# A nanobody against a Bacteroidota peroxiredoxin

Our starting design is a nanobody of 114 residues, with all three CDR loops resting on a largely loop-built surface of its target, a peroxiredoxin from Bacteroidota. The structures and binding effects we will discuss are inferred by computation, not observed.

Here is the target: MGGKAPNFTLNNVLGNPVSLRDIKQKYLLIDFWASWCRPCRRENKNLVNVYKKYKNKGFSIVSISLDEYSKKEDWIKAIKSDGLAWTQLSDLKGMESPVALLYRVAKLPQNFLVDADGIIIAKDLYETDLEKYLEKILYPQK

And here is the starting binder: QVQLVESGGGLVQAEGSLRLSCLVSGDTFSYSALGWYRQAPGKQREFVARIYPDGGTTYADSVRGRFTISKDNSKKTLYLQMGSLQPEDTAVYYCRLFGSGNYWGQGTQVTVSS

The predicted pose of the binder on its target:
């Protein structure tokens, strides 16, 4: 914690490359999930609500799927079914994904909150903890 | 805490069959991706087969058609039925659980004699 988030370039659902360093936000949540991961699917509901509330306040989400290539259609269906309207990326390499290894992802879901300087300022913010933390950092002294 | 214990390894003649089992402790078995990997002497650990929470399966090309992965949620046990075994299938076989965590068993030796 407190270290620079490692850069990556991954394809979105259309096959176009997106690099972490090119995403400019005051705060960015990097979210690791998979379409087959039931706790991830439950947290997606919370992320939709948090995204709607804060997307115009300097906050966004980048989700990285650990679905393997044979699960590509499930990944796309899950994005649609869960209403995930933010950047969705994957290398389709599953649990052996180099980006997951780089971030030392040990479970799903797992996330990292990154500030505008690219510093990881929090990890593993789920359910009400995510909104509480965002309120604290977006509206200090309220 | 999740623990994985493999069993069912041993010495078998070429073209023979063997069934591996992996008993998993803890409550996340049915919600996790479960898999078998193997490591032959002097080689890197490699993927063998995987089964997902919905029952879908994926196999390495080298074992497709010869090996069958399955699970029993009530017994929290993962299986690998290995048929038409060849000397190149000789390896330590590991089970893996990935989901709420990333856990590996200690492995079971499979040796296929010619």
């Amino acid at each position: 914690m407190g270290g620079k988030a490692p850069n990556f370039t991954l394809n979105n659902v259309l096959g176009n490359p997106v690099s972490l360093r090119d995403i400019k936000q005051k705060y960015l949540l990097i979210d690791f999930w998979a379409s087959w991961c039931r706790p991830c699917r439950r947290e997606n509901k919370n992320l939709v609500n948090v995204y709607k509330k804060y997307k115009n306040k300097g906050f966004s989400i980048v989700s990285i799927s650990l679905d393997e290539y044979s699960k590509k259609e499930d990944w796309i269906k899950a994005i649609k079914s869960d209403g995930l309207a933010w950047t969705q990326l994957s290398d389709l390499k599953g649990m052996e994904s180099p980006v997951a290894l780089l971030y030392r992802v040990a479970k799903l879901p797992q996330n990292f909150l990154v500030d505008a300087d690219g510093i990881i300022i929090a990890k593993d913010l789920y359910e009400t903890d995510l909104e509480k933390y965002l309120e604290k950092i977006l509206y200090p002294q309220k | 805490q999740v623990q994985l214990v493999e069993s069912g390894g041993g010495l078998v003649q070429a073209e023979g069959s063997l069934r591996l089992s992996c008993l998993v402790s803890g409550d996340t078995f049915s919600y996790s991706a479960l898999g078998w990997y193997r490591q032959a002497p002097g080689k890197q650990r490699e993927f063998v087969a995987r089964i997902y929470p919905d029952g879908g399966t994926t196999y390495a090309d080298s074992v497709r058609g010869r090996f069958t992965i399955s699970k029993d949620n009530s017994k929290k046990t993962l299986y690998l039925q290995m048929g038409s075994l060849q000397p190149e299938d000789t390896a330590v076989y590991y089970c893996r659980l990935f989901g709420s965590g990333n856990y590996w068993g200690q492995g079971t030796q499979v040796t296929v004699s010619s």

We number each chain sequentially, without an antibody numbering scheme. The binder's Ala33, Tyr52, Pro53 and Phe98 gather around the target's Trp36. Nearby, the binder's Arg50 forms salt bridges with target Glu68 and Glu96, and its Tyr37 and Arg96 also engage that Glu96. CDR3 hydrogen-bonds, backbone to backbone, with target Ala106 and Leu108.

We judge each candidate against the baseline, the best design so far. Substitutions are always in the binder.

## The loops around the target's Trp36

We begin with tryptophan in place of Tyr31, which rests on target Arg38, and serine in place of Phe98, which packs against target Trp36, Leu66, Met95 and Leu108. This pair is predicted to make the binder inferior to the baseline. No reliable binding pose emerges. Serine may leave a hydrophobic patch uncovered, though either substitution could be responsible.

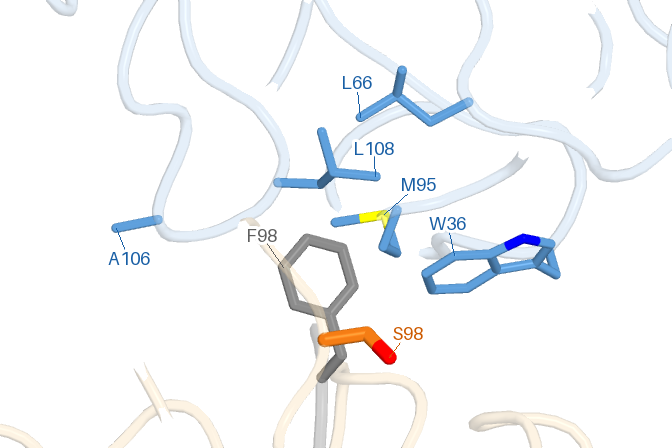
Serine in place of Phe98, with the old side chain gray, the new one orange, and target Trp36, Leu66, Met95, Ala106 and Leu108 blue. In every panel, a dashed line is a polar contact in that particular model; some don't hold up in repeat predictions, and the text doesn't count them.

Next comes glutamate in place of Arg50, which bridges target Glu68 and Glu96 and touches Met95, with tyrosine in place of Ser100, which grazes target Lys107 and Leu108. Given these, the binder is expected to bind worse. Its placement becomes uncertain. A negative charge between target glutamates is the natural suspect, but the tyrosine is not tested separately.

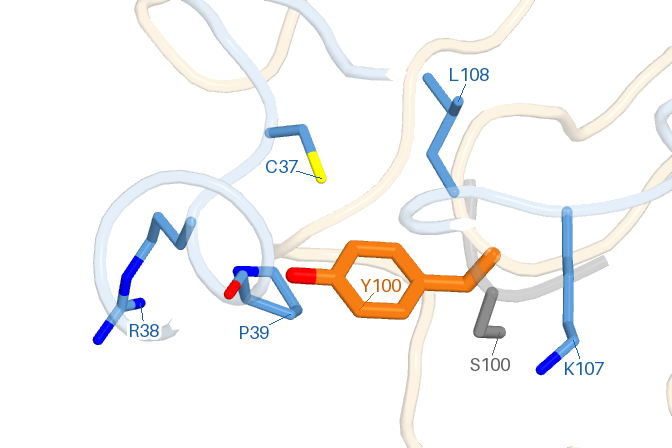
Tyrosine in place of Ser100, overlaid on the baseline pose near target Arg38, Pro39, Lys107 and Leu108.

Now consider glutamate in place of Tyr52, whose ring packs against target Trp36, Glu68 and Lys71 while hydrogen-bonding to Glu68. This substitution seems unfavorable to modelled binding. We get no dependable pose, plausibly because both the ring and its hydrogen bond to the carboxylate are gone.

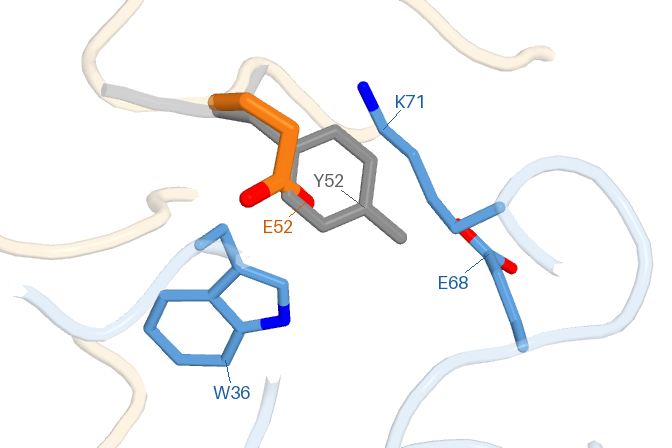
Glutamate in place of Tyr52, overlaid on the baseline pose with target Trp36, Glu68 and Lys71.

Take serine in place of Tyr31, beside target Arg38, and arginine in place of Ala33, which nestles against target Trp36 and Met95. The predicted effect on binding is a reduction. The complex is poorly defined. Arginine may be too long and polar for that nonpolar spot, although the serine could contribute.

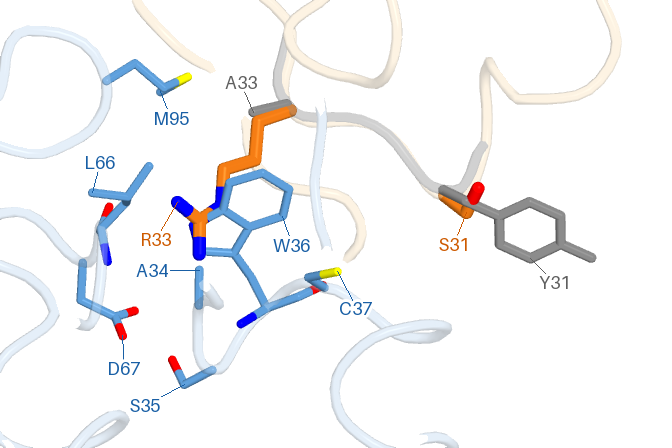
Arginine in place of Ala33 and serine in place of Tyr31, overlaid on the baseline pose near target Trp36, Cys37 and Met95.

Another candidate has arginine in place of Tyr52, the partner of target Trp36 and Glu68, and alanine in place of Ser100, at the fringe by target Lys107. It is predicted to bind less avidly than the baseline. No clear pose forms. Arginine could in principle pair with Glu68, but charge may be a poor exchange for a fitted ring.

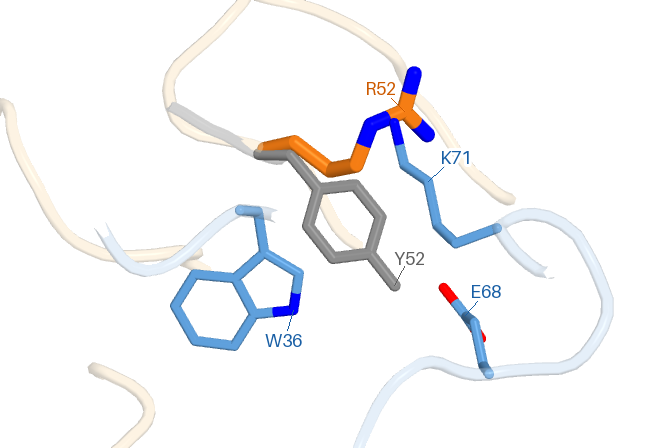
Arginine in place of Tyr52, overlaid on the baseline pose with target Trp36, Glu68 and Lys71.

We then put valine in place of Tyr52 and tryptophan in place of Pro53, replacing neighbors that both lean on target Trp36. This candidate's modelled binding underperforms the baseline. Its position is unresolved. Valine lacks tyrosine's reach and hydroxyl, and losing proline may loosen CDR2.

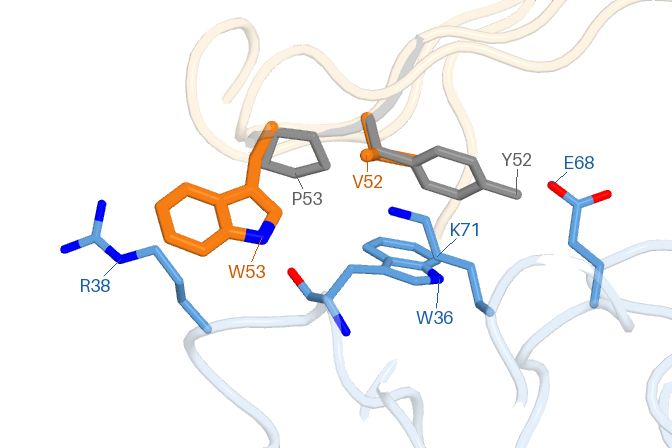
Valine in place of Tyr52 and tryptophan in place of Pro53, overlaid on the baseline pose with target Trp36, Arg38, Glu68 and Lys71.

## CDR3 and its neighboring loops

What about aspartate in place of Phe98, in the patch formed by target Trp36, Leu66, Met95 and Leu108? In predicted binding, it leaves the binder inferior to the baseline. There is no trustworthy pose. Like the earlier serine, aspartate is small and polar, which suggests that this patch needs a sizeable hydrophobic side chain.

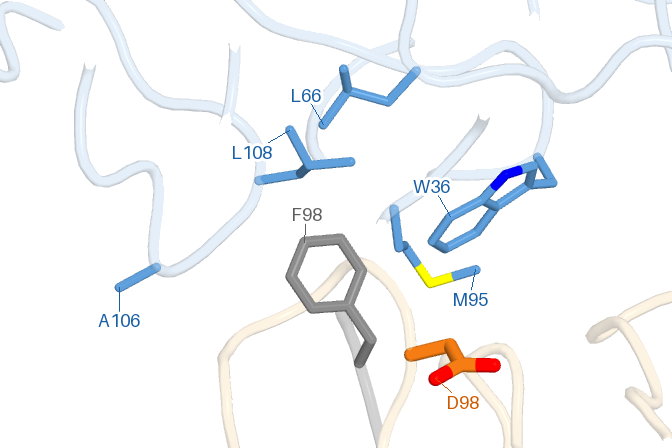
Aspartate in place of Phe98, overlaid on the baseline pose among target Trp36, Leu66, Met95, Ala106 and Leu108.

Try serine in place of Tyr52, against target Trp36, Glu68 and Lys71, with serine in place of Gly101, which brushes target Ala106 and Lys107. With these, the binder is predicted to bind worse. The pose is again uncertain. Serine keeps a hydroxyl but probably cannot reach as tyrosine does, and the CDR3 substitution may add its own cost.

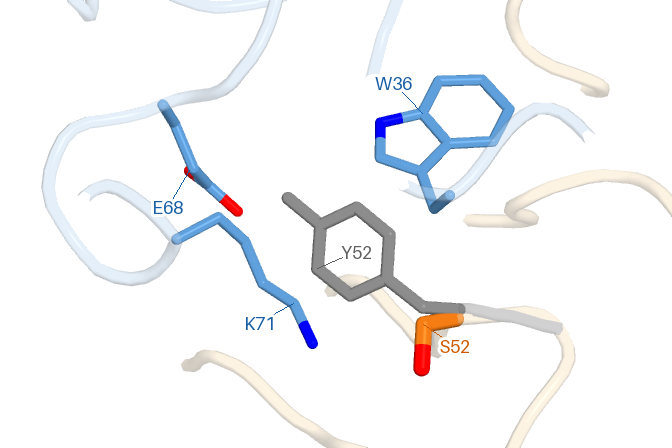
Serine in place of Tyr52, overlaid on the baseline pose with target Trp36, Glu68 and Lys71.

Now we put aspartate in place of Asn102, whose backbone hydrogen-bonds to that of target Ala106. This seems strongly favorable to computed binding, and the candidate becomes the baseline. The backbone bond persists, while binder Thr58 loses its hydrogen bond to target Glu68. These contacts do not explain the gain. A negative charge may suit the vicinity of target Lys107, but no new salt bridge appears.

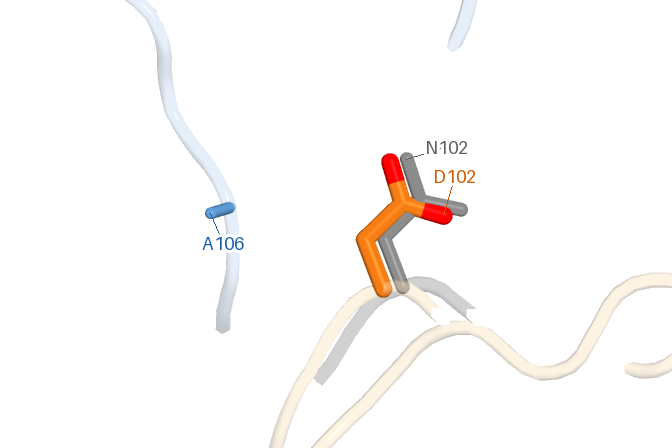
Aspartate in place of Asn102, beside target Ala106.

With Asp102 carried forward, we revisit glutamate in place of Tyr52, on target Trp36 and Glu68, adding glutamine in place of Asp54, which pairs with target Lys71 but lies near Asp74. The predicted effect is a large reduction in binding. No convincing pose remains. The glutamate was already unfavorable alone, so we learn little about the glutamine.

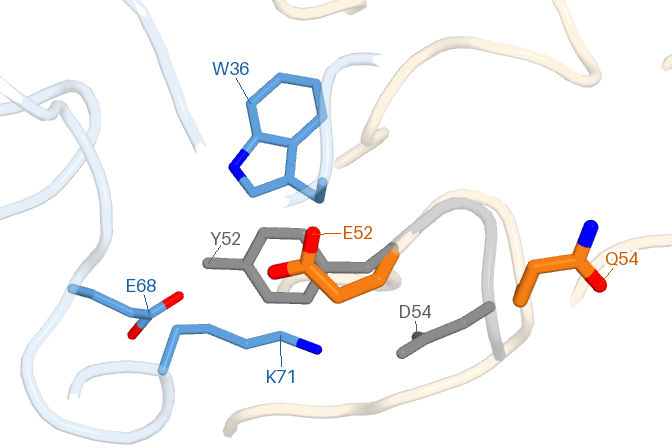
Glutamate in place of Tyr52 and glutamine in place of Asp54, overlaid on the baseline pose with target Trp36, Glu68 and Lys71.

Next is leucine in place of Gly99, whose backbone bonds to that of target Leu108. This candidate is expected to bind far less avidly than the baseline. We cannot place it with confidence, so no contacts explain the drop. It tells us only about leucine in this particular background.

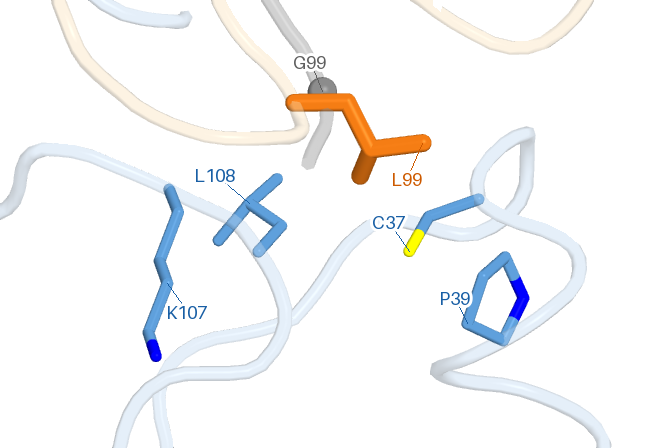
Leucine in place of Gly99, near target Cys37, Pro39, Lys107 and Leu108.

Consider phenylalanine in place of Ala33, against target Trp36 and Met95, with threonine in place of Ser100, which skims target Lys107 and Leu108. The computed binding falls far short of the baseline. The pose is unreliable. A rigid ring may overfill the space at position 33, though we cannot exclude the threonine.

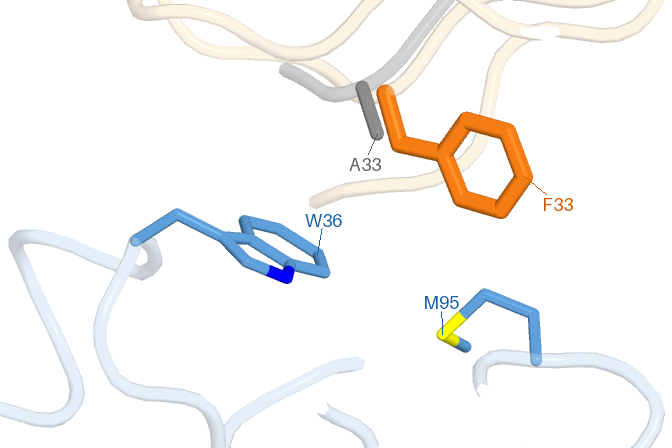
Phenylalanine in place of Ala33, with target Trp36 and Met95.

Then we have tryptophan in place of Tyr52, beside target Trp36 and Glu68, and tyrosine in place of the binder's Arg96, which forms a salt bridge with the target's Glu96. These are predicted to make the binder much inferior to the baseline. No stable placement emerges. Tryptophan is bulkier and lacks the hydroxyl, while tyrosine removes a complementary charge, and either might matter.

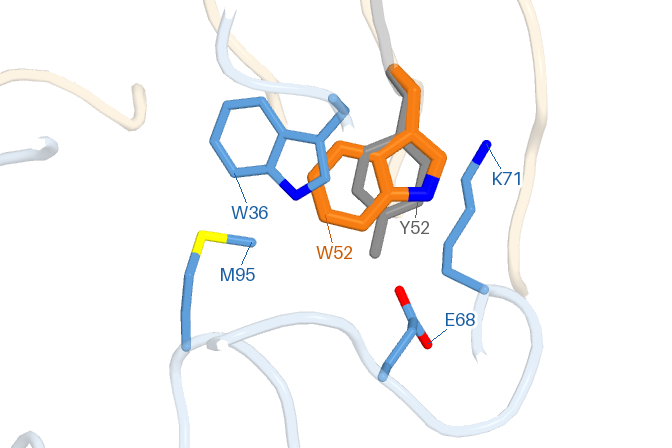
Tryptophan in place of Tyr52, overlaid on the baseline pose with target Trp36, Glu68, Lys71 and Met95.

## CDR1 and the edges of the interface

Take aspartate in place of Tyr31, which packs on target Arg38. The binder is expected to bind about as before, and we keep the existing baseline. Aspartate forms a salt bridge with Arg38, apparently an even trade for the ring's packing.

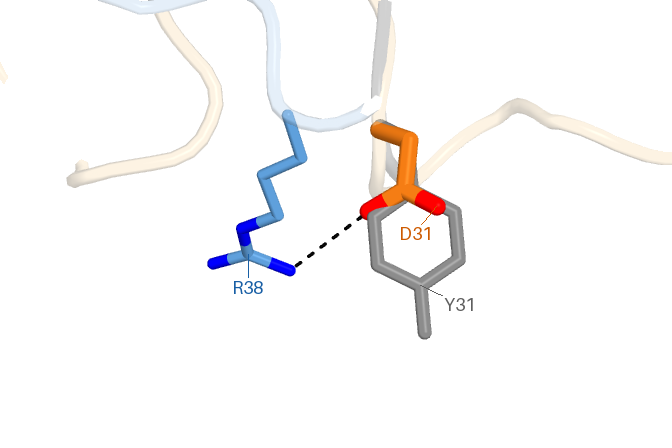
Aspartate in place of Tyr31, with target Arg38.

Now try glutamine in place of Tyr31, again at target Arg38, and valine in place of Pro53, on target Trp36. The combination seems highly unfavorable to modelled binding. It yields no credible pose. Glutamine offers Arg38 neither a ring nor a charge, and valine may not hold the loop as proline does.

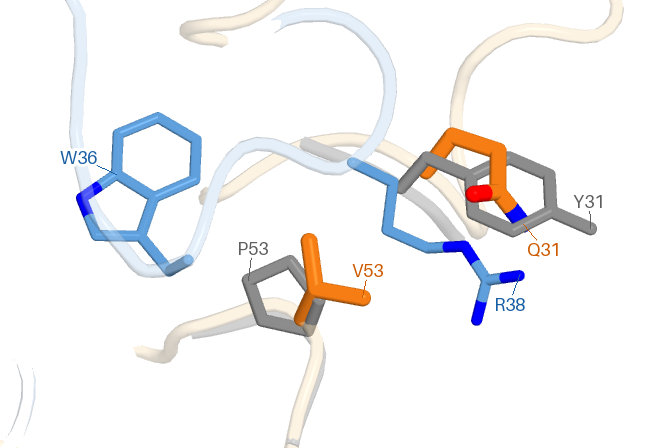
Glutamine in place of Tyr31 and valine in place of Pro53, overlaid on the baseline pose with target Trp36 and Arg38.

We turn to tyrosine in place of Asp102, the backbone partner of target Ala106. The predicted effect on binding is a steep reduction. The pose becomes doubtful. Across asparagine, aspartate and tyrosine, the position appears to prefer a compact side chain, ideally a negative one.

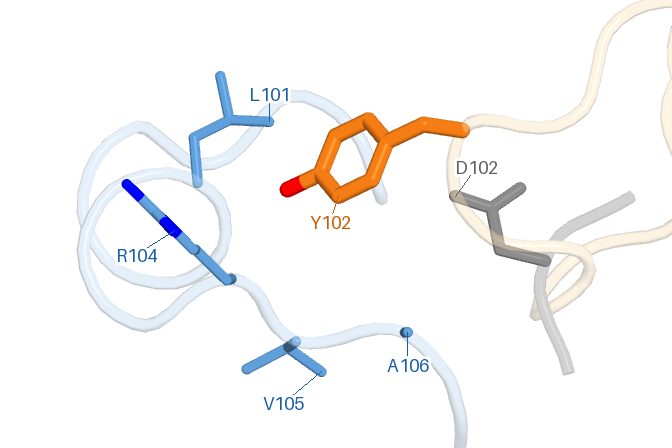
Tyrosine in place of Asp102, overlaid on the baseline pose near target Leu101, Arg104, Val105 and Ala106.

Next we combine aspartate in place of Tyr31, on target Arg38, with leucine in place of Gly99, backbone-bonded to target Leu108. This candidate is predicted to bind more avidly than the baseline, and both substitutions carry forward. Asp31 pairs with Arg38, while Leu99 keeps the backbone bond and packs on target Cys37 and Pro39. Separately, aspartate was neutral and leucine strongly unfavorable, so the gain belongs to the pair. Perhaps removing the tyrosine makes room for leucine along this stretch of the target.

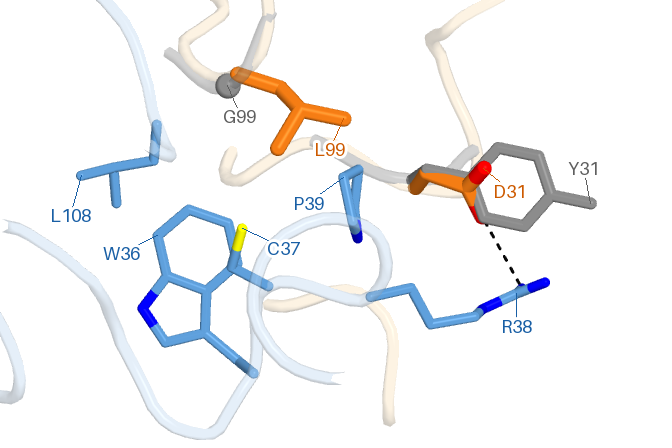
Leucine in place of Gly99 and aspartate in place of Tyr31, with target Trp36, Cys37, Arg38, Pro39 and Leu108.

Now take leucine in place of Ala33, against target Trp36 and Met95, and aspartate in place of Gly56, which has no consistent target contact. The modelled binding outperforms the baseline, and we keep both. Leu33 retains alanine's partners, perhaps filling the space better without phenylalanine's bulk. Asp56 packs against target Lys71 and takes over its salt bridge from binder Asp54, which no longer sits close to the like-charged target Asp74. The binder's Arg96 gains packing on target Met95, and its Thr58 loses a hydrogen bond to target Ser70. We cannot divide the credit between the substitutions.

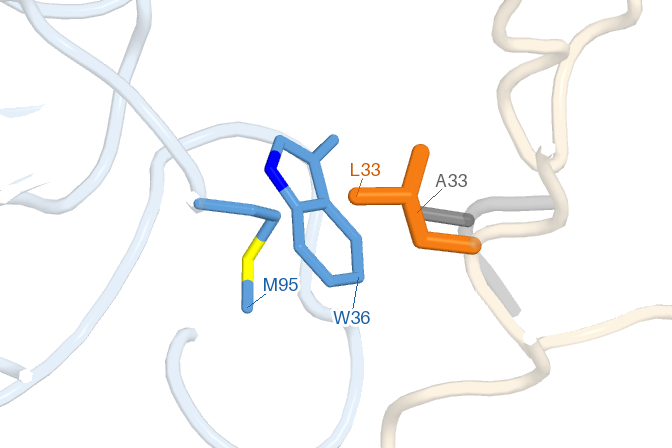
Leucine in place of Ala33, with target Trp36 and Met95.

## The interface as a whole

That candidate is our best overall, with a confidently modelled interface and predicted binding far better than the start. It carries Asp31, Leu33, Asp56, Leu99 and Asp102.

Its sequence is: QVQLVESGGGLVQAEGSLRLSCLVSGDTFSDSLLGWYRQAPGKQREFVARIYPDGDTTYADSVRGRFTISKDNSKKTLYLQMGSLQPEDTAVYYCRLFLSGDYWGQGTQVTVSS

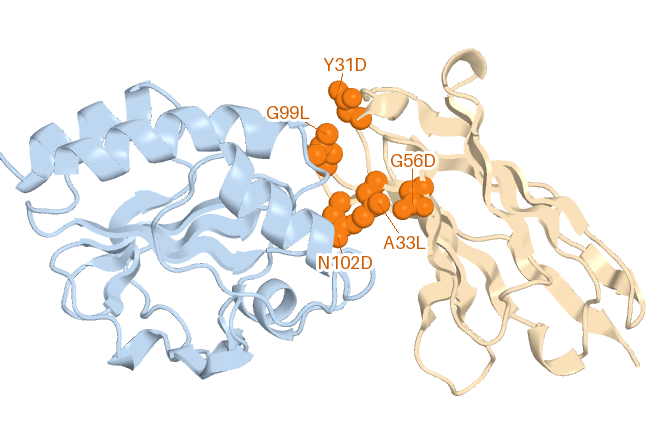
The final complex, with the target pale blue, the binder pale orange, and side chains that differ from the start as orange spheres.

So what does this target want? The predictions favor a hydrophobic center, with binder Leu33, Tyr52 and Pro53 on target Trp36, and Phe98, now against target Met95 and residues 106 to 108. Every candidate that replaces Tyr52 or Phe98 is predicted to bind worse, though most carry another substitution too.

Around that center, they favor complementary charge: binder Arg50 facing target Glu68 and Glu96, supported by hydrogen bonds from binder Tyr37, Tyr52 and Thr58, with aspartates at binder positions 31 and 56 facing target Arg38 and Lys71. In CDR3, they favor keeping the backbone bonds to target Ala106 and Leu108, with aspartate at 102 and with leucine at 99 when Asp31 accompanies it.

They argue against small polar residues at binder position 98, tyrosine at 102, and Leu99 with Tyr31 still present. More tentatively, since these come only in pairs, they disfavor charge reversal at 50, replacing Pro53, and arginine or phenylalanine at 33.